The target is a DNA alkylation repair protein, or possibly one domain of it; proteins of this family help remove alkylated bases from DNA. The site in question is mostly helical. Leu12, Val13, Ile20, Val21, Tyr24, Pro32, Leu36, Trp43 and Ile47 give it a broad greasy character, while Asp11, Arg28, Arg35 and Glu44 add charges around it.

Target sequence: MKNTCFINNWDLVDCSAQHIVGAYLLTRNRDPIYRLARSKKIWERRISIMSTFYFIKRNEFDDTLNLSETLKQDPEDLIHKAVGWMLREIGNRNIATEETFLKIHYQDMPRTMLRYAIGKFPEDKRQAYLKGKI

The binder is a nanobody, a single antibody domain that makes most of its contacts through three loops, CDR1 to CDR3. Residues are numbered straight along each chain, not by an antibody scheme.

Starting binder: QVQLQESGGGLVQAGGSLRLSCKASGIPYSINMGTWYRQAPGKERELVALILTEELRFTVDSVKGRFTISRDNVQNTVYLEMNNLKPEDTAVYYCNARFVEVRRAYWGQGTQVTVSS

Here is the predicted structure of the unmutated complex.
């Protein structure tokens, strides 16, 4: 197996999360990633949410949504971006699932997180979310 | 120069035990994620065990209950304790260590484990 996860940057963290942690947990107890989401270490919190990308690609969205609820109050911009990104990936596969979450939470999400989550929406819809008119 | 030094492999009879060590040197940071892989002749390299935190450490089903991964951050070393070894555990075992601060992962050279009947 090629291990492309060894190429630099935060890409190493994200690849390890998805292709090692997520892949391992696909058919196993996932409690460890919920504990990681409460870690004092930012990179562990990012591992928690990014590992769910492996599940999203297999149309399993519940862990991403549960972790996003926990992490929407996280103070760190890197966590806001990761959560927003994973929500967008859900929407790319099932827009109704993403929008059910967003309609409940968009007004109290960090603005960067929201911008990332709605990045693929048509412009008029993006503006409606950003302006609080949903 | 970053190096991962693996040790502890060898020949052991079925039912025996070995402890593999993987020590990182040449880097001022602790290992963030440690993994052990193995590759038997004619097979693809496969994950055996992973440690990220004390609470996120696990082994694959084929070695569950027999192998334990652990880490010593002071010694910058990842361990694989292997108990009740079976002939099918025969393989070259490779350590991989990931360091967030430099955004790099490193491989050990591999250590042979041979379990005789």
């Amino acid at each position: 197996m090629k291990n492309t996860c060894f190429i630099n940057n935060w890409d190493l963290v994200d690849c390890s999360a998805q292709h090692i942690v997520g892949a391992y947990l696909l058919t196993r107890n996932r409690d460890p990633i919920y504990r990681l989401a409460r870690s004092k270490k930012i990179w562990e919190r990012r591992i928690s949410i990014m590992s769910t990308f492996y599940f999203i690609k297999r149309n399993e969205f519940d862990d991403t949504l549960n972790l996003s609820e926990t992490l929407k109050q996280d103070p760190e911009d890197l966590i806001h971006k990761a959560v927003g990104w994973m929500l967008r990936e859900i929407g790319n596969r099932n827009i109704a699932t993403e929008e059910t979450f967003l309609k409940i939470h968009y007004q109290d999400m960090p603005r960067t997180m929201l911008r990332y989550a709605i990045g693929k929406f048509p412009e008029d819809k993006r503006q409606a979310y950003l302006k609080g008119k949903i | 120069q970053v190096q991962l030094q693996e040790s502890g492999g060898g020949l052991v009879q079925a039912g025996g035990s070995l402890r593999l060590s993987c020590k990182a040197s040449g880097i001022p940071y602790s290992i963030n994620m440690g993994t052990w892989y193995r590759q038997a002749p004619g097979k693809e390299r496969e994950l055996v065990a992973l440690i990220l935190t004390e609470e996120l450490r696990f082994t694959v089903d084929s070695v569950k209950g027999r192998f334990t991964i652990s880490r010593d951050n002071v010694q910058n070393t990842v361990y694989l304790e292997m108990n009740n070894l079976k002939p099918e555990d025969t393989a070259v075992y490779y350590c991989n260590a990931r360091f967030v601060e430099v955004r790099r992962a490193y491989w050990g050279q591999g250590t042979q484990v041979t379990v005789s009947s």

In the starting model, the binder's CDR2 did much of the work. Leu50 sat against target Ile20, Leu52 against Leu36, Trp43 and Ile47, Leu56 against Val21 and Pro32, and Phe58 against Tyr24. The backbone of Thr59 hydrogen-bonded to Tyr24, and framework Asp61 paired with Arg28. CDR1 added Asn32 and Met33; CDR3 added Arg98 and Val100. Nobody has measured any of this: the structures and the outcomes below are all computed, and real binding remains unknown. Each step is compared with the current lead, meaning the best design so far.

The first step put glutamate in place of Asn32 (CDR1), aspartate in place of Leu56 and alanine in place of Thr59 (both CDR2), and lysine in place of Arg103 (CDR3). Our calculations indicated that this set strongly disfavored complex formation with the target, so the start stayed the current lead. Before the changes, Asn32 lay on target Trp43, Leu56 filled in against Val21 and Pro32, Thr59 held its backbone bond to Tyr24, and Arg103 only grazed Asn9 and Leu12. Afterwards the model gave no placement worth trusting, so the new contacts can't be read. A likely contributor is the aspartate, a charge where a greasy side chain had met greasy neighbors, but the four were never separated.

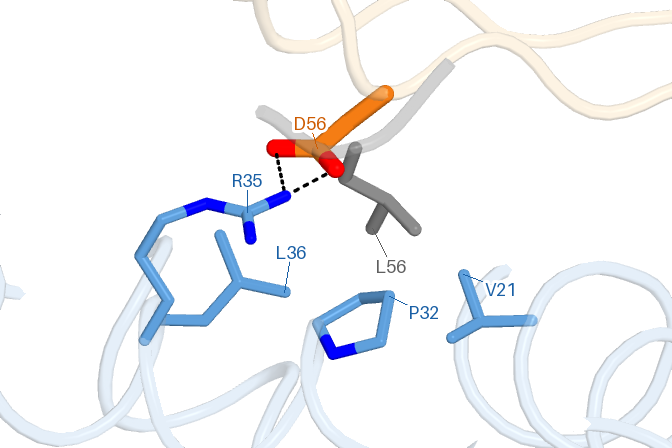
Aspartate in place of binder Leu56, with the old side chain in gray, the new one in orange and target Val21, Pro32, Arg35 and Leu36 in blue. Dashes in these pictures mark polar contacts in a single prediction; only those that persist from model to model count as bonds in the text.

The next step, again from the start, used arginine in place of Leu50, isoleucine in place of Leu52 and serine in place of Thr59, all in CDR2, plus proline in place of Arg103 in CDR3. Scoring of this set against the target placed it far below the current lead, as a prediction, and nothing was kept. Leu50 had rested on target Ile20, and Leu52 on Leu36, Trp43 and Ile47; Thr59 had its backbone bond to Tyr24. No reliable arrangement came back for any of the four. Charged Arg50 facing Ile20 probably hurt, whereas isoleucine at 52 is still greasy and can't be judged from this mixture.

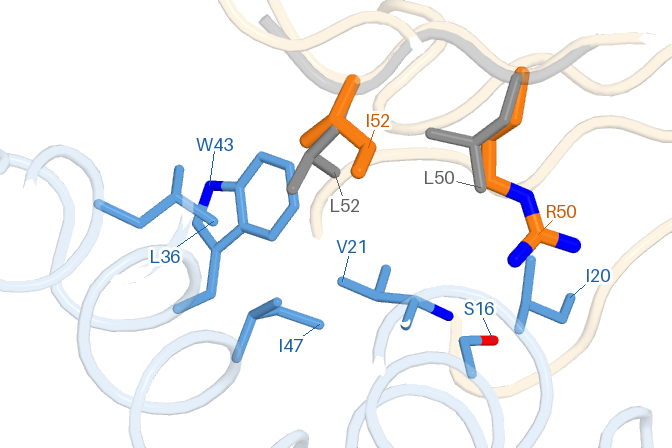
Arginine in place of binder Leu50 and isoleucine in place of Leu52, laid onto the earlier design's pose, near target Ser16, Ile20, Val21, Leu36, Trp43 and Ile47.

Then came tryptophan in place of Phe58 (CDR2) and histidine in place of Phe99 (CDR3). Predicted binding to the target after these changes: reduced, tentatively. The start remained the current lead. Phe58 had stacked its bulk against target Tyr24, while Phe99 made only slight contact with Leu12. The model was unsure where either new side chain went. Tryptophan is aromatic too, so its larger size may have been the trouble, though histidine came along with it.

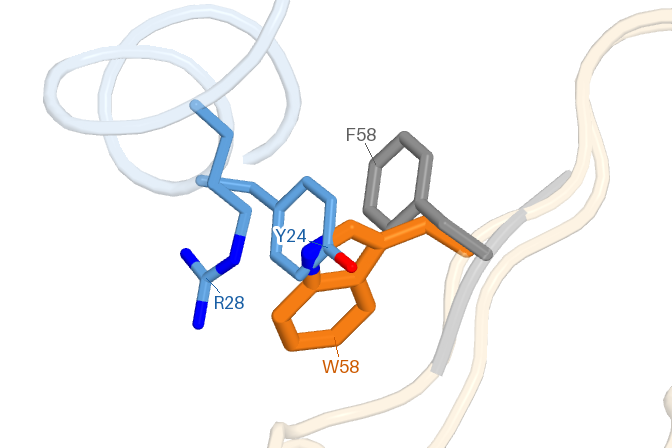
Tryptophan in place of binder Phe58, laid onto the earlier design's pose, near target Tyr24 and Arg28.

The following step had alanine in place of Asn32 in CDR1, and three changes in CDR3: tyrosine in place of Arg98, leucine in place of Phe99 and lysine in place of Arg104. Our calculations indicated that the set was about neutral toward complex formation with the target, and a tie didn't displace the current lead. Ala32 still touched target Trp43. Arg98 had packed against Leu12 and hydrogen-bonded to Ser16; Tyr98 leaned on Val13 instead. Leu99 had no lasting contact, and Lys104 brushed Asn9 where Arg104 had brushed Leu12. The whole pose shifted, with binder Leu47 gaining Ile20 and Leu52 losing Trp43. Those gains and losses may have roughly cancelled.

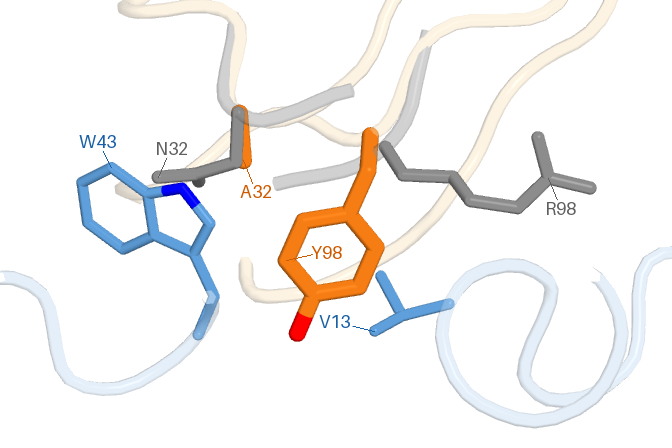
Tyrosine in place of binder Arg98 and alanine in place of Asn32, with the old binder laid onto the new pose, near target Val13 and Trp43.

Next, aspartate replaced Glu55 in CDR2 and isoleucine replaced Arg98 in CDR3. Scoring of this pair against the target placed it above the current lead, as a prediction, so both changes were carried forward. Ile98 kept the packing on target Leu12 but gave up Arg98's hydrogen bond to Ser16. Asp55 stayed in light touch with Arg35 and lost its graze of Pro32, while unchanged Phe58 picked up Leu25. A plausible reading is that a greasy side chain suits Leu12 better than a charged one, but the two changes weren't tested apart.

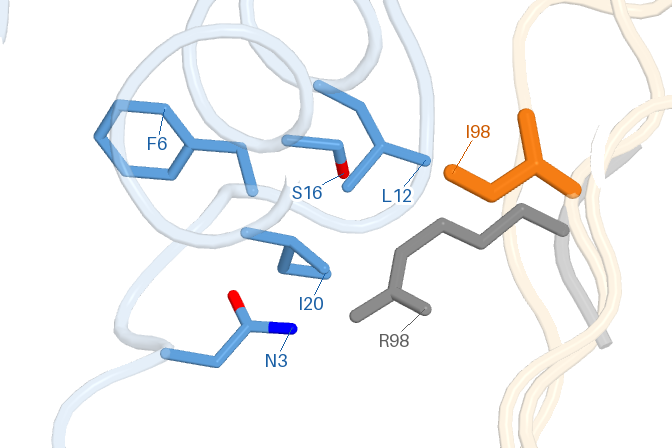
Isoleucine in place of binder Arg98, near target Asn3, Phe6, Leu12, Ser16 and Ile20.

From that new lead, isoleucine went in place of Leu50 and phenylalanine in place of Leu52, both in CDR2. Predicted binding to the target after these changes: reduced, tentatively. Neither was kept. Ile50 still packed on target Ile20, as Leu50 had. Phe52 held Ile47 but traded Trp43 for Val21, and binder Ala105 lost Leu12. Since position 50 kept its contact, the bulkier ring at 52 is the likelier source of the disturbance.

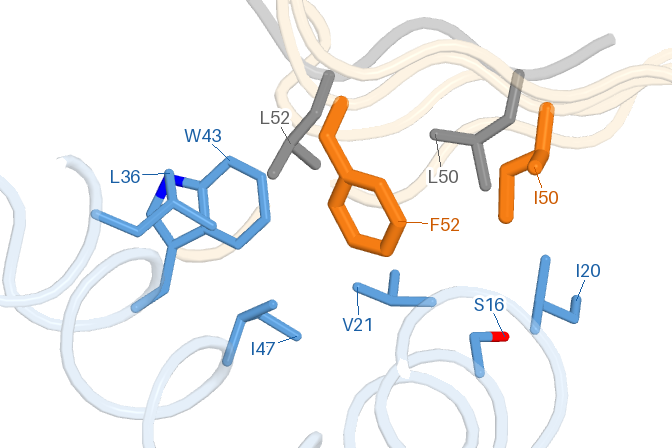
Isoleucine in place of binder Leu50 and phenylalanine in place of Leu52, near target Ser16, Ile20, Val21, Leu36, Trp43 and Ile47.

Another step combined arginine in place of Asn32 (CDR1), phenylalanine in place of both Leu52 and Leu56 (CDR2), and glutamine in place of Arg103 (CDR3). Our calculations indicated that the set strongly disfavored complex formation with the target, and the current lead stood. In that lead, Asn32 touched target Trp43, Leu52 met Trp43 and Ile47, and Leu56 met Pro32 and Leu36. Arg103 packed on Asn9 and Trp10, with a backbone-to-backbone hydrogen bond to Asn9. None of the replacements could be placed with confidence. Two large rings in place of two leucines may have been too much bulk for CDR2.

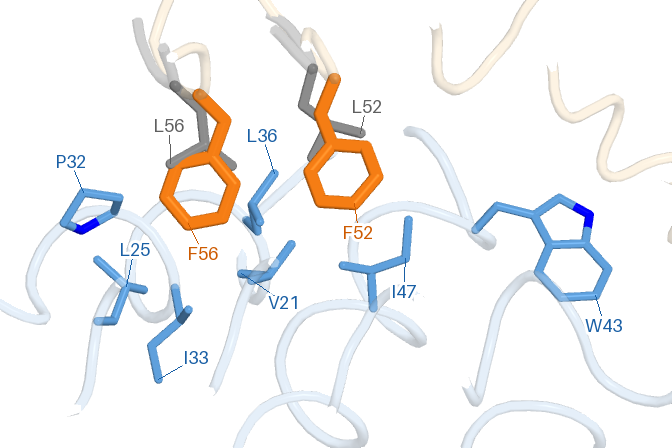
Phenylalanine in place of binder Leu52 and Leu56, near target Val21, Leu25, Pro32, Ile33, Leu36, Trp43 and Ile47.

The same lead was then given asparagine in place of Phe58 in CDR2, with alanine in place of Val100, isoleucine in place of Arg103 and leucine in place of Arg104 in CDR3. Scoring of this set against the target placed it far below the current lead, as a prediction, and it was dropped. Phe58 had covered target Tyr24 and Leu25, Val100 had packed on Trp10 and Trp43, Arg103 had engaged Asn9 and Trp10, and Arg104 had rested on Asn8. The new positions were all uncertain. Small, polar asparagine probably replaced Phe58 poorly, although four contacting residues changed at once.

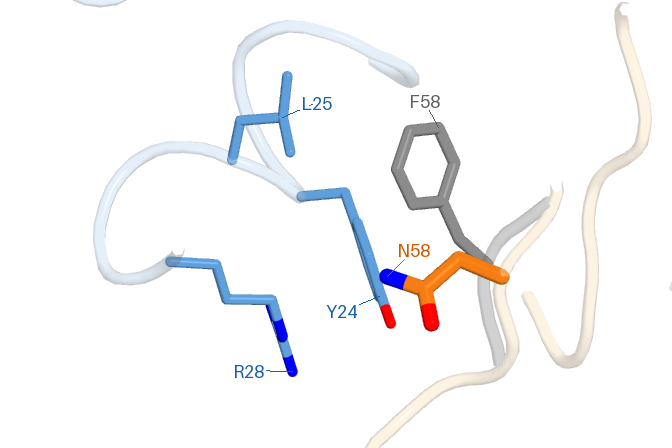
Asparagine in place of binder Phe58, laid onto the earlier design's pose, near target Tyr24, Leu25 and Arg28.

Glycine in place of Ser30 (CDR1) came next, together with isoleucine in place of Leu52, proline in place of Arg57 and methionine in place of Phe58 (all CDR2). Predicted binding to the target after these changes: improved, tentatively. All four were carried forward. Ile52 kept target Ile47 and swapped Trp43 for Leu36 and Glu44. Met58 kept Tyr24 and exchanged Leu25 for Pro32. Around them, Met33 moved from Ser16 to Ile20, Leu50 from Ile20 to Tyr24, and Leu56 from Leu36 to Arg35. Positions 30 and 57 had no steady target contact before or after, so the contacts can't show what they contributed. Flexible, greasy methionine may have fitted beside Tyr24 and Pro32 more easily than a rigid ring.

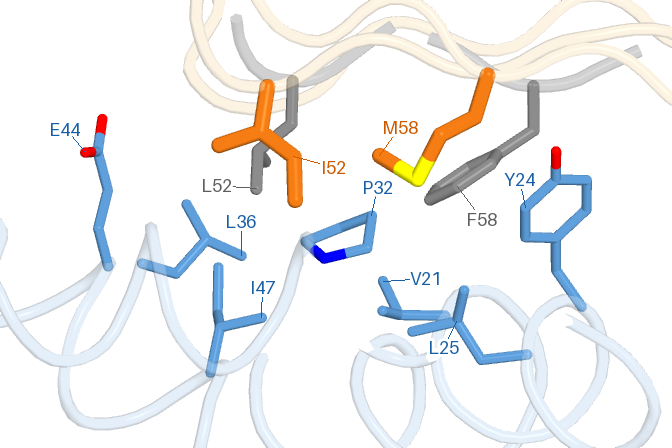
Isoleucine in place of binder Leu52 and methionine in place of Phe58, near target Val21, Tyr24, Leu25, Pro32, Leu36, Glu44 and Ile47.

On this lead, valine was put in place of Ile52 (CDR2) and phenylalanine in place of Ile98 (CDR3). Our calculations indicated that the pair strongly disfavored complex formation with the target, so both were left out. Val52 packed only on target Trp43, where Ile52 had reached Leu36, Glu44 and Ile47. Phe98 actually packed more firmly, on Leu12 and Val13, than Ile98, which had only skimmed Val13 and Ser16. Met33 lost Ile20 and Ala105 lost Leu12. The shorter valine may explain the loss at 52; the contacts at 98 alone don't account for the drop.

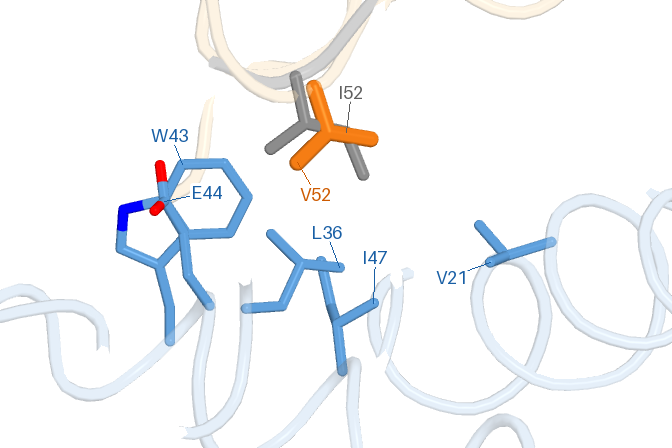
Valine in place of binder Ile52, near target Val21, Leu36, Trp43, Glu44 and Ile47.

Two CDR2 changes followed: lysine in place of Thr53 and glutamate in place of Met58. Scoring of them against the target placed the design far below the current lead, as a prediction, and the lead was unchanged. Thr53 had only skimmed target Leu36 and Glu44, while Met58 packed on Tyr24 and Pro32. The model couldn't settle either new side chain. Glutamate put a charge where a greasy one had worked, a likely cost, though lysine's share is unknown.

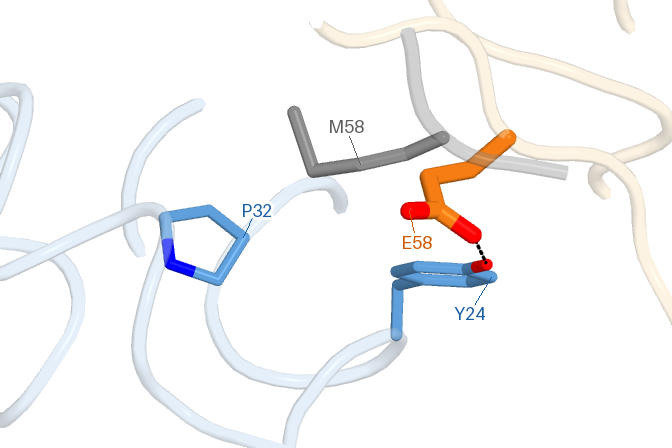
Glutamate in place of binder Met58, near target Tyr24 and Pro32.

The step after that used alanine in place of Ile52, glutamate in place of Leu56 and tryptophan in place of Met58, all in CDR2, and isoleucine in place of Val100 in CDR3. Predicted binding to the target after these changes: greatly reduced, tentatively. None was retained. Ile52 had covered target Leu36, Glu44 and Ile47, Leu56 had met Pro32 and Arg35, Met58 had met Tyr24 and Pro32, and Val100 had met Trp43. No dependable pose emerged. Alanine is too small to fill isoleucine's space, which may be part of the story.

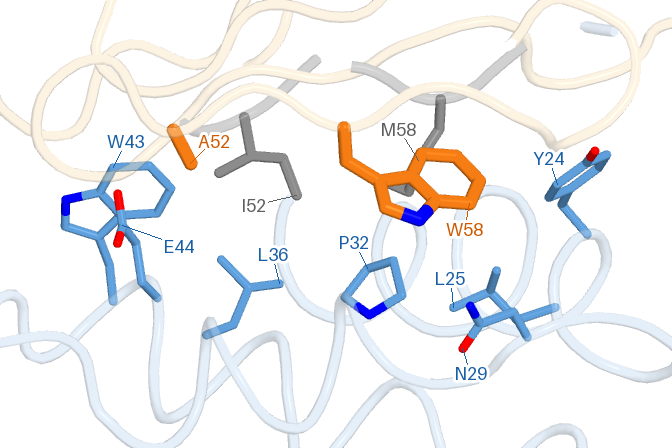
Alanine in place of binder Ile52 and tryptophan in place of Met58, near target Tyr24, Leu25, Asn29, Pro32, Leu36, Trp43 and Glu44.

Tyrosine then went in place of Met33 (CDR1), alongside methionine in place of Ile52, tryptophan in place of Asp55 and tyrosine in place of Met58 (CDR2). Our calculations indicated that this set strongly disfavored complex formation with the target, and the current lead held. Met33 had packed on target Ile20, and Ile52 and Met58 had their usual greasy partners. Asp55 had by now formed a salt bridge with Arg35. The replacements had no clear placement, but tryptophan carries no charge and so couldn't keep that salt bridge, a probable part of the loss.

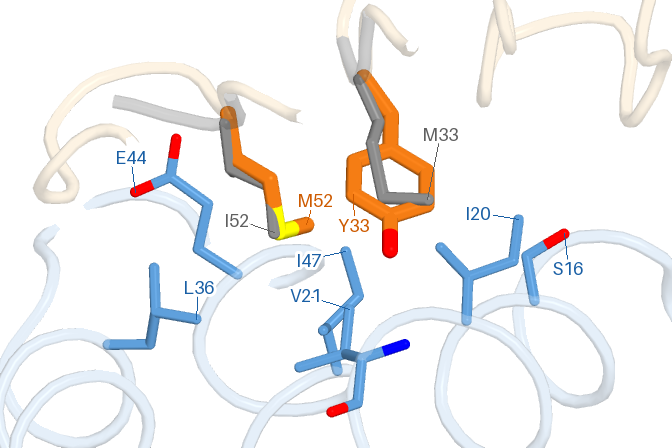
Tyrosine in place of binder Met33 and methionine in place of Ile52, laid onto the earlier design's pose, near target Ser16, Ile20, Val21, Leu36, Glu44 and Ile47.

Next up were valine in place of Leu50, alanine in place of Ile52 and histidine in place of Thr53 in CDR2, with serine in place of Arg103 in CDR3. Scoring of this set against the target placed it far below the current lead, as a prediction, and nothing carried over. Val50 packed on target Ile20 instead of Val21 and Tyr24. Ala52 merely skimmed Trp43, Glu44 and Ile47. His53 did gain packing on Glu44, but Ser103 lost the salt bridge Arg103 had made with Asp11, and Met33 and Ala105 lost Ile20 and Leu12. Smaller side chains at 50 and 52 probably left less greasy contact than one new touch could repay.

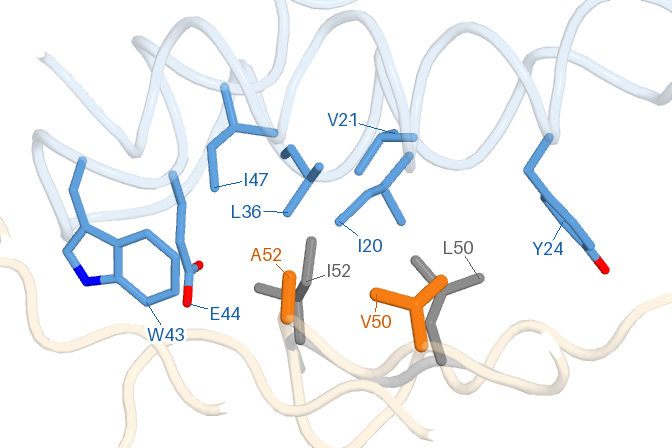
Alanine in place of binder Ile52 and valine in place of Leu50, near target Ile20, Val21, Tyr24, Leu36, Trp43, Glu44 and Ile47.

A smaller step tried phenylalanine in place of Met58 (CDR2) with glycine in place of Arg103 (CDR3). Predicted binding to the target after these changes: reduced, tentatively. The current lead kept its place. Phe58 still packed on target Tyr24 and Pro32, exactly the partners of Met58. Gly103, with no side chain to offer, only grazed Asn9 and Leu12 and lost the salt bridge with Asp11. Leu56 gained Leu36, Leu50 lost Tyr24, and binder Arg71 came near the like charge of Lys41. The missing salt bridge is the likeliest reason for the drop.

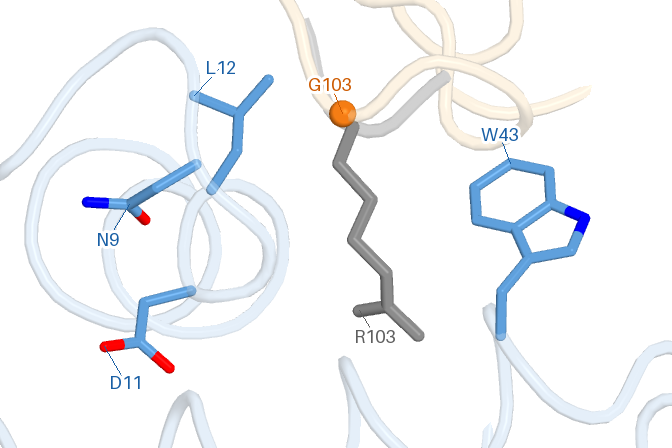
Glycine in place of binder Arg103, near target Asn9, Asp11, Leu12 and Trp43.

Phenylalanine in place of Met58 was tried again, this time with leucine in place of Ile52, both in CDR2. Our calculations indicated that the pair strongly disfavored complex formation with the target, and it was set aside. Phe58 again kept target Tyr24 and Pro32, but Leu52 held only Leu36, losing Glu44 and Ile47. Thr53 gained a hydrogen bond to Glu44 and Leu50 gained Ile20; against that, Leu50 lost Tyr24, Met33 lost Ile20 and Leu56 lost Arg35. Binder Glu54 also ended up close to Glu44, and two like charges so near each other probably counted against the design.

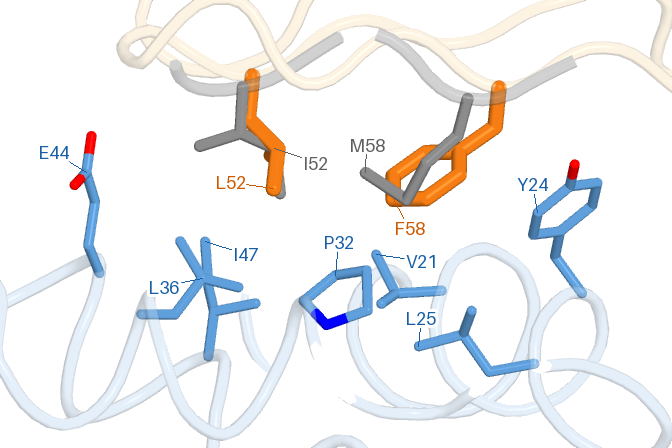
Leucine in place of binder Ile52 and phenylalanine in place of Met58, near target Val21, Tyr24, Leu25, Pro32, Leu36, Glu44 and Ile47.

One more set brought asparagine in place of Leu56, leucine in place of Met58 and glutamine in place of Thr59 in CDR2, and leucine in place of Ala105 in CDR3. Scoring of this set against the target placed it far below the current lead, as a prediction, so the lead was unchanged. Asn56 kept target Arg35 but lost Pro32; Leu58 kept Pro32 but lost Tyr24. Gln59 lost the backbone hydrogen bond to Tyr24, Leu50 lost Tyr24 as well, and Leu105 only skimmed Leu12 and Ser16 where Ala105 had packed on Leu12. With three binder residues letting go of Tyr24, weaker hold on that residue is a reasonable suspect.

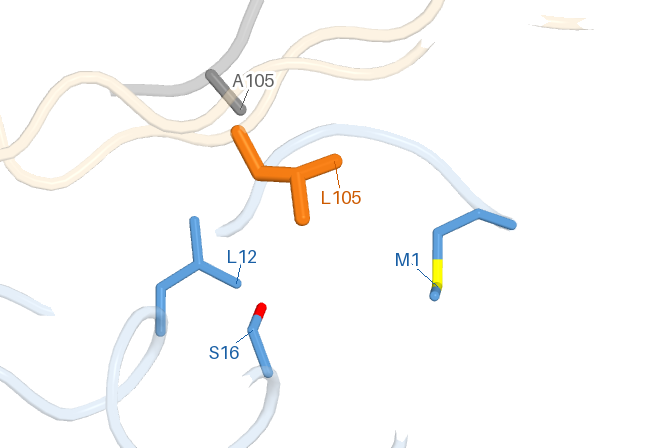
Leucine in place of binder Ala105, near target Met1, Leu12 and Ser16.

That leaves the design with Gly30, Ile52, Asp55, Pro57, Met58 and Ile98 as the overall best, predicted to be far better than the start, with moderate confidence in its modelled interface.

Final binder: QVQLQESGGGLVQAGGSLRLSCKASGIPYGINMGTWYRQAPGKERELVALIITEDLPMTVDSVKGRFTISRDNVQNTVYLEMNNLKPEDTAVYYCNAIFVEVRRAYWGQGTQVTVSS

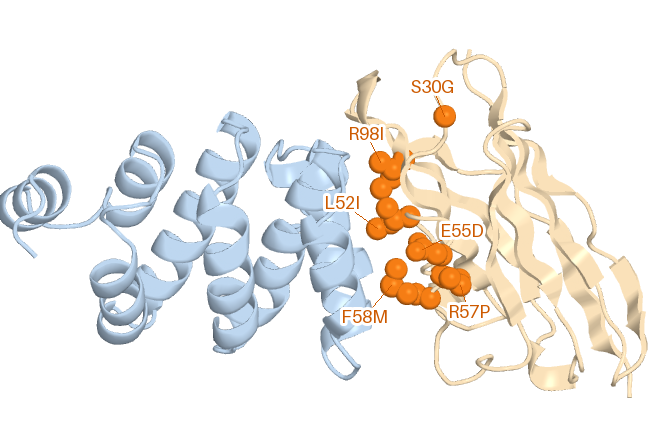
The whole final complex, target in pale blue and binder in pale orange, with the side chains that differ from the start shown as orange spheres.

So what does this target want? The predictions favor a greasy CDR2 above all. Leu50 and Leu56 are best left as leucine: every replacement tried there came in a set that scored lower, whether charged, polar or merely a different greasy shape. Position 52 wants a mid-sized greasy side chain, and isoleucine looks best beside Met58; valine, alanine, methionine and phenylalanine all appeared in poorer sets. At 58, methionine against Tyr24 and Pro32 is favored, with polar, charged and larger aromatic choices better avoided. Thr59 is worth keeping for its backbone bond to Tyr24, though no variant tested it alone.

Around that core, the charges should match. Asp55 facing Arg35, Asp61 facing Arg28 and Arg103 facing Asp11 are the pairs to preserve, the evidence for Arg103 being steadier than for the untested Asp61. In CDR3, keep Val100 on Trp43 and small Ala105 on Leu12, and prefer isoleucine at 98, where the case is suggestive because its partner change came with it. Asn32 tolerated alanine, but both sets that put a charge there did badly. Most of these changes traveled in groups, so treat each lesson as a lean in the predictions, and test single changes first.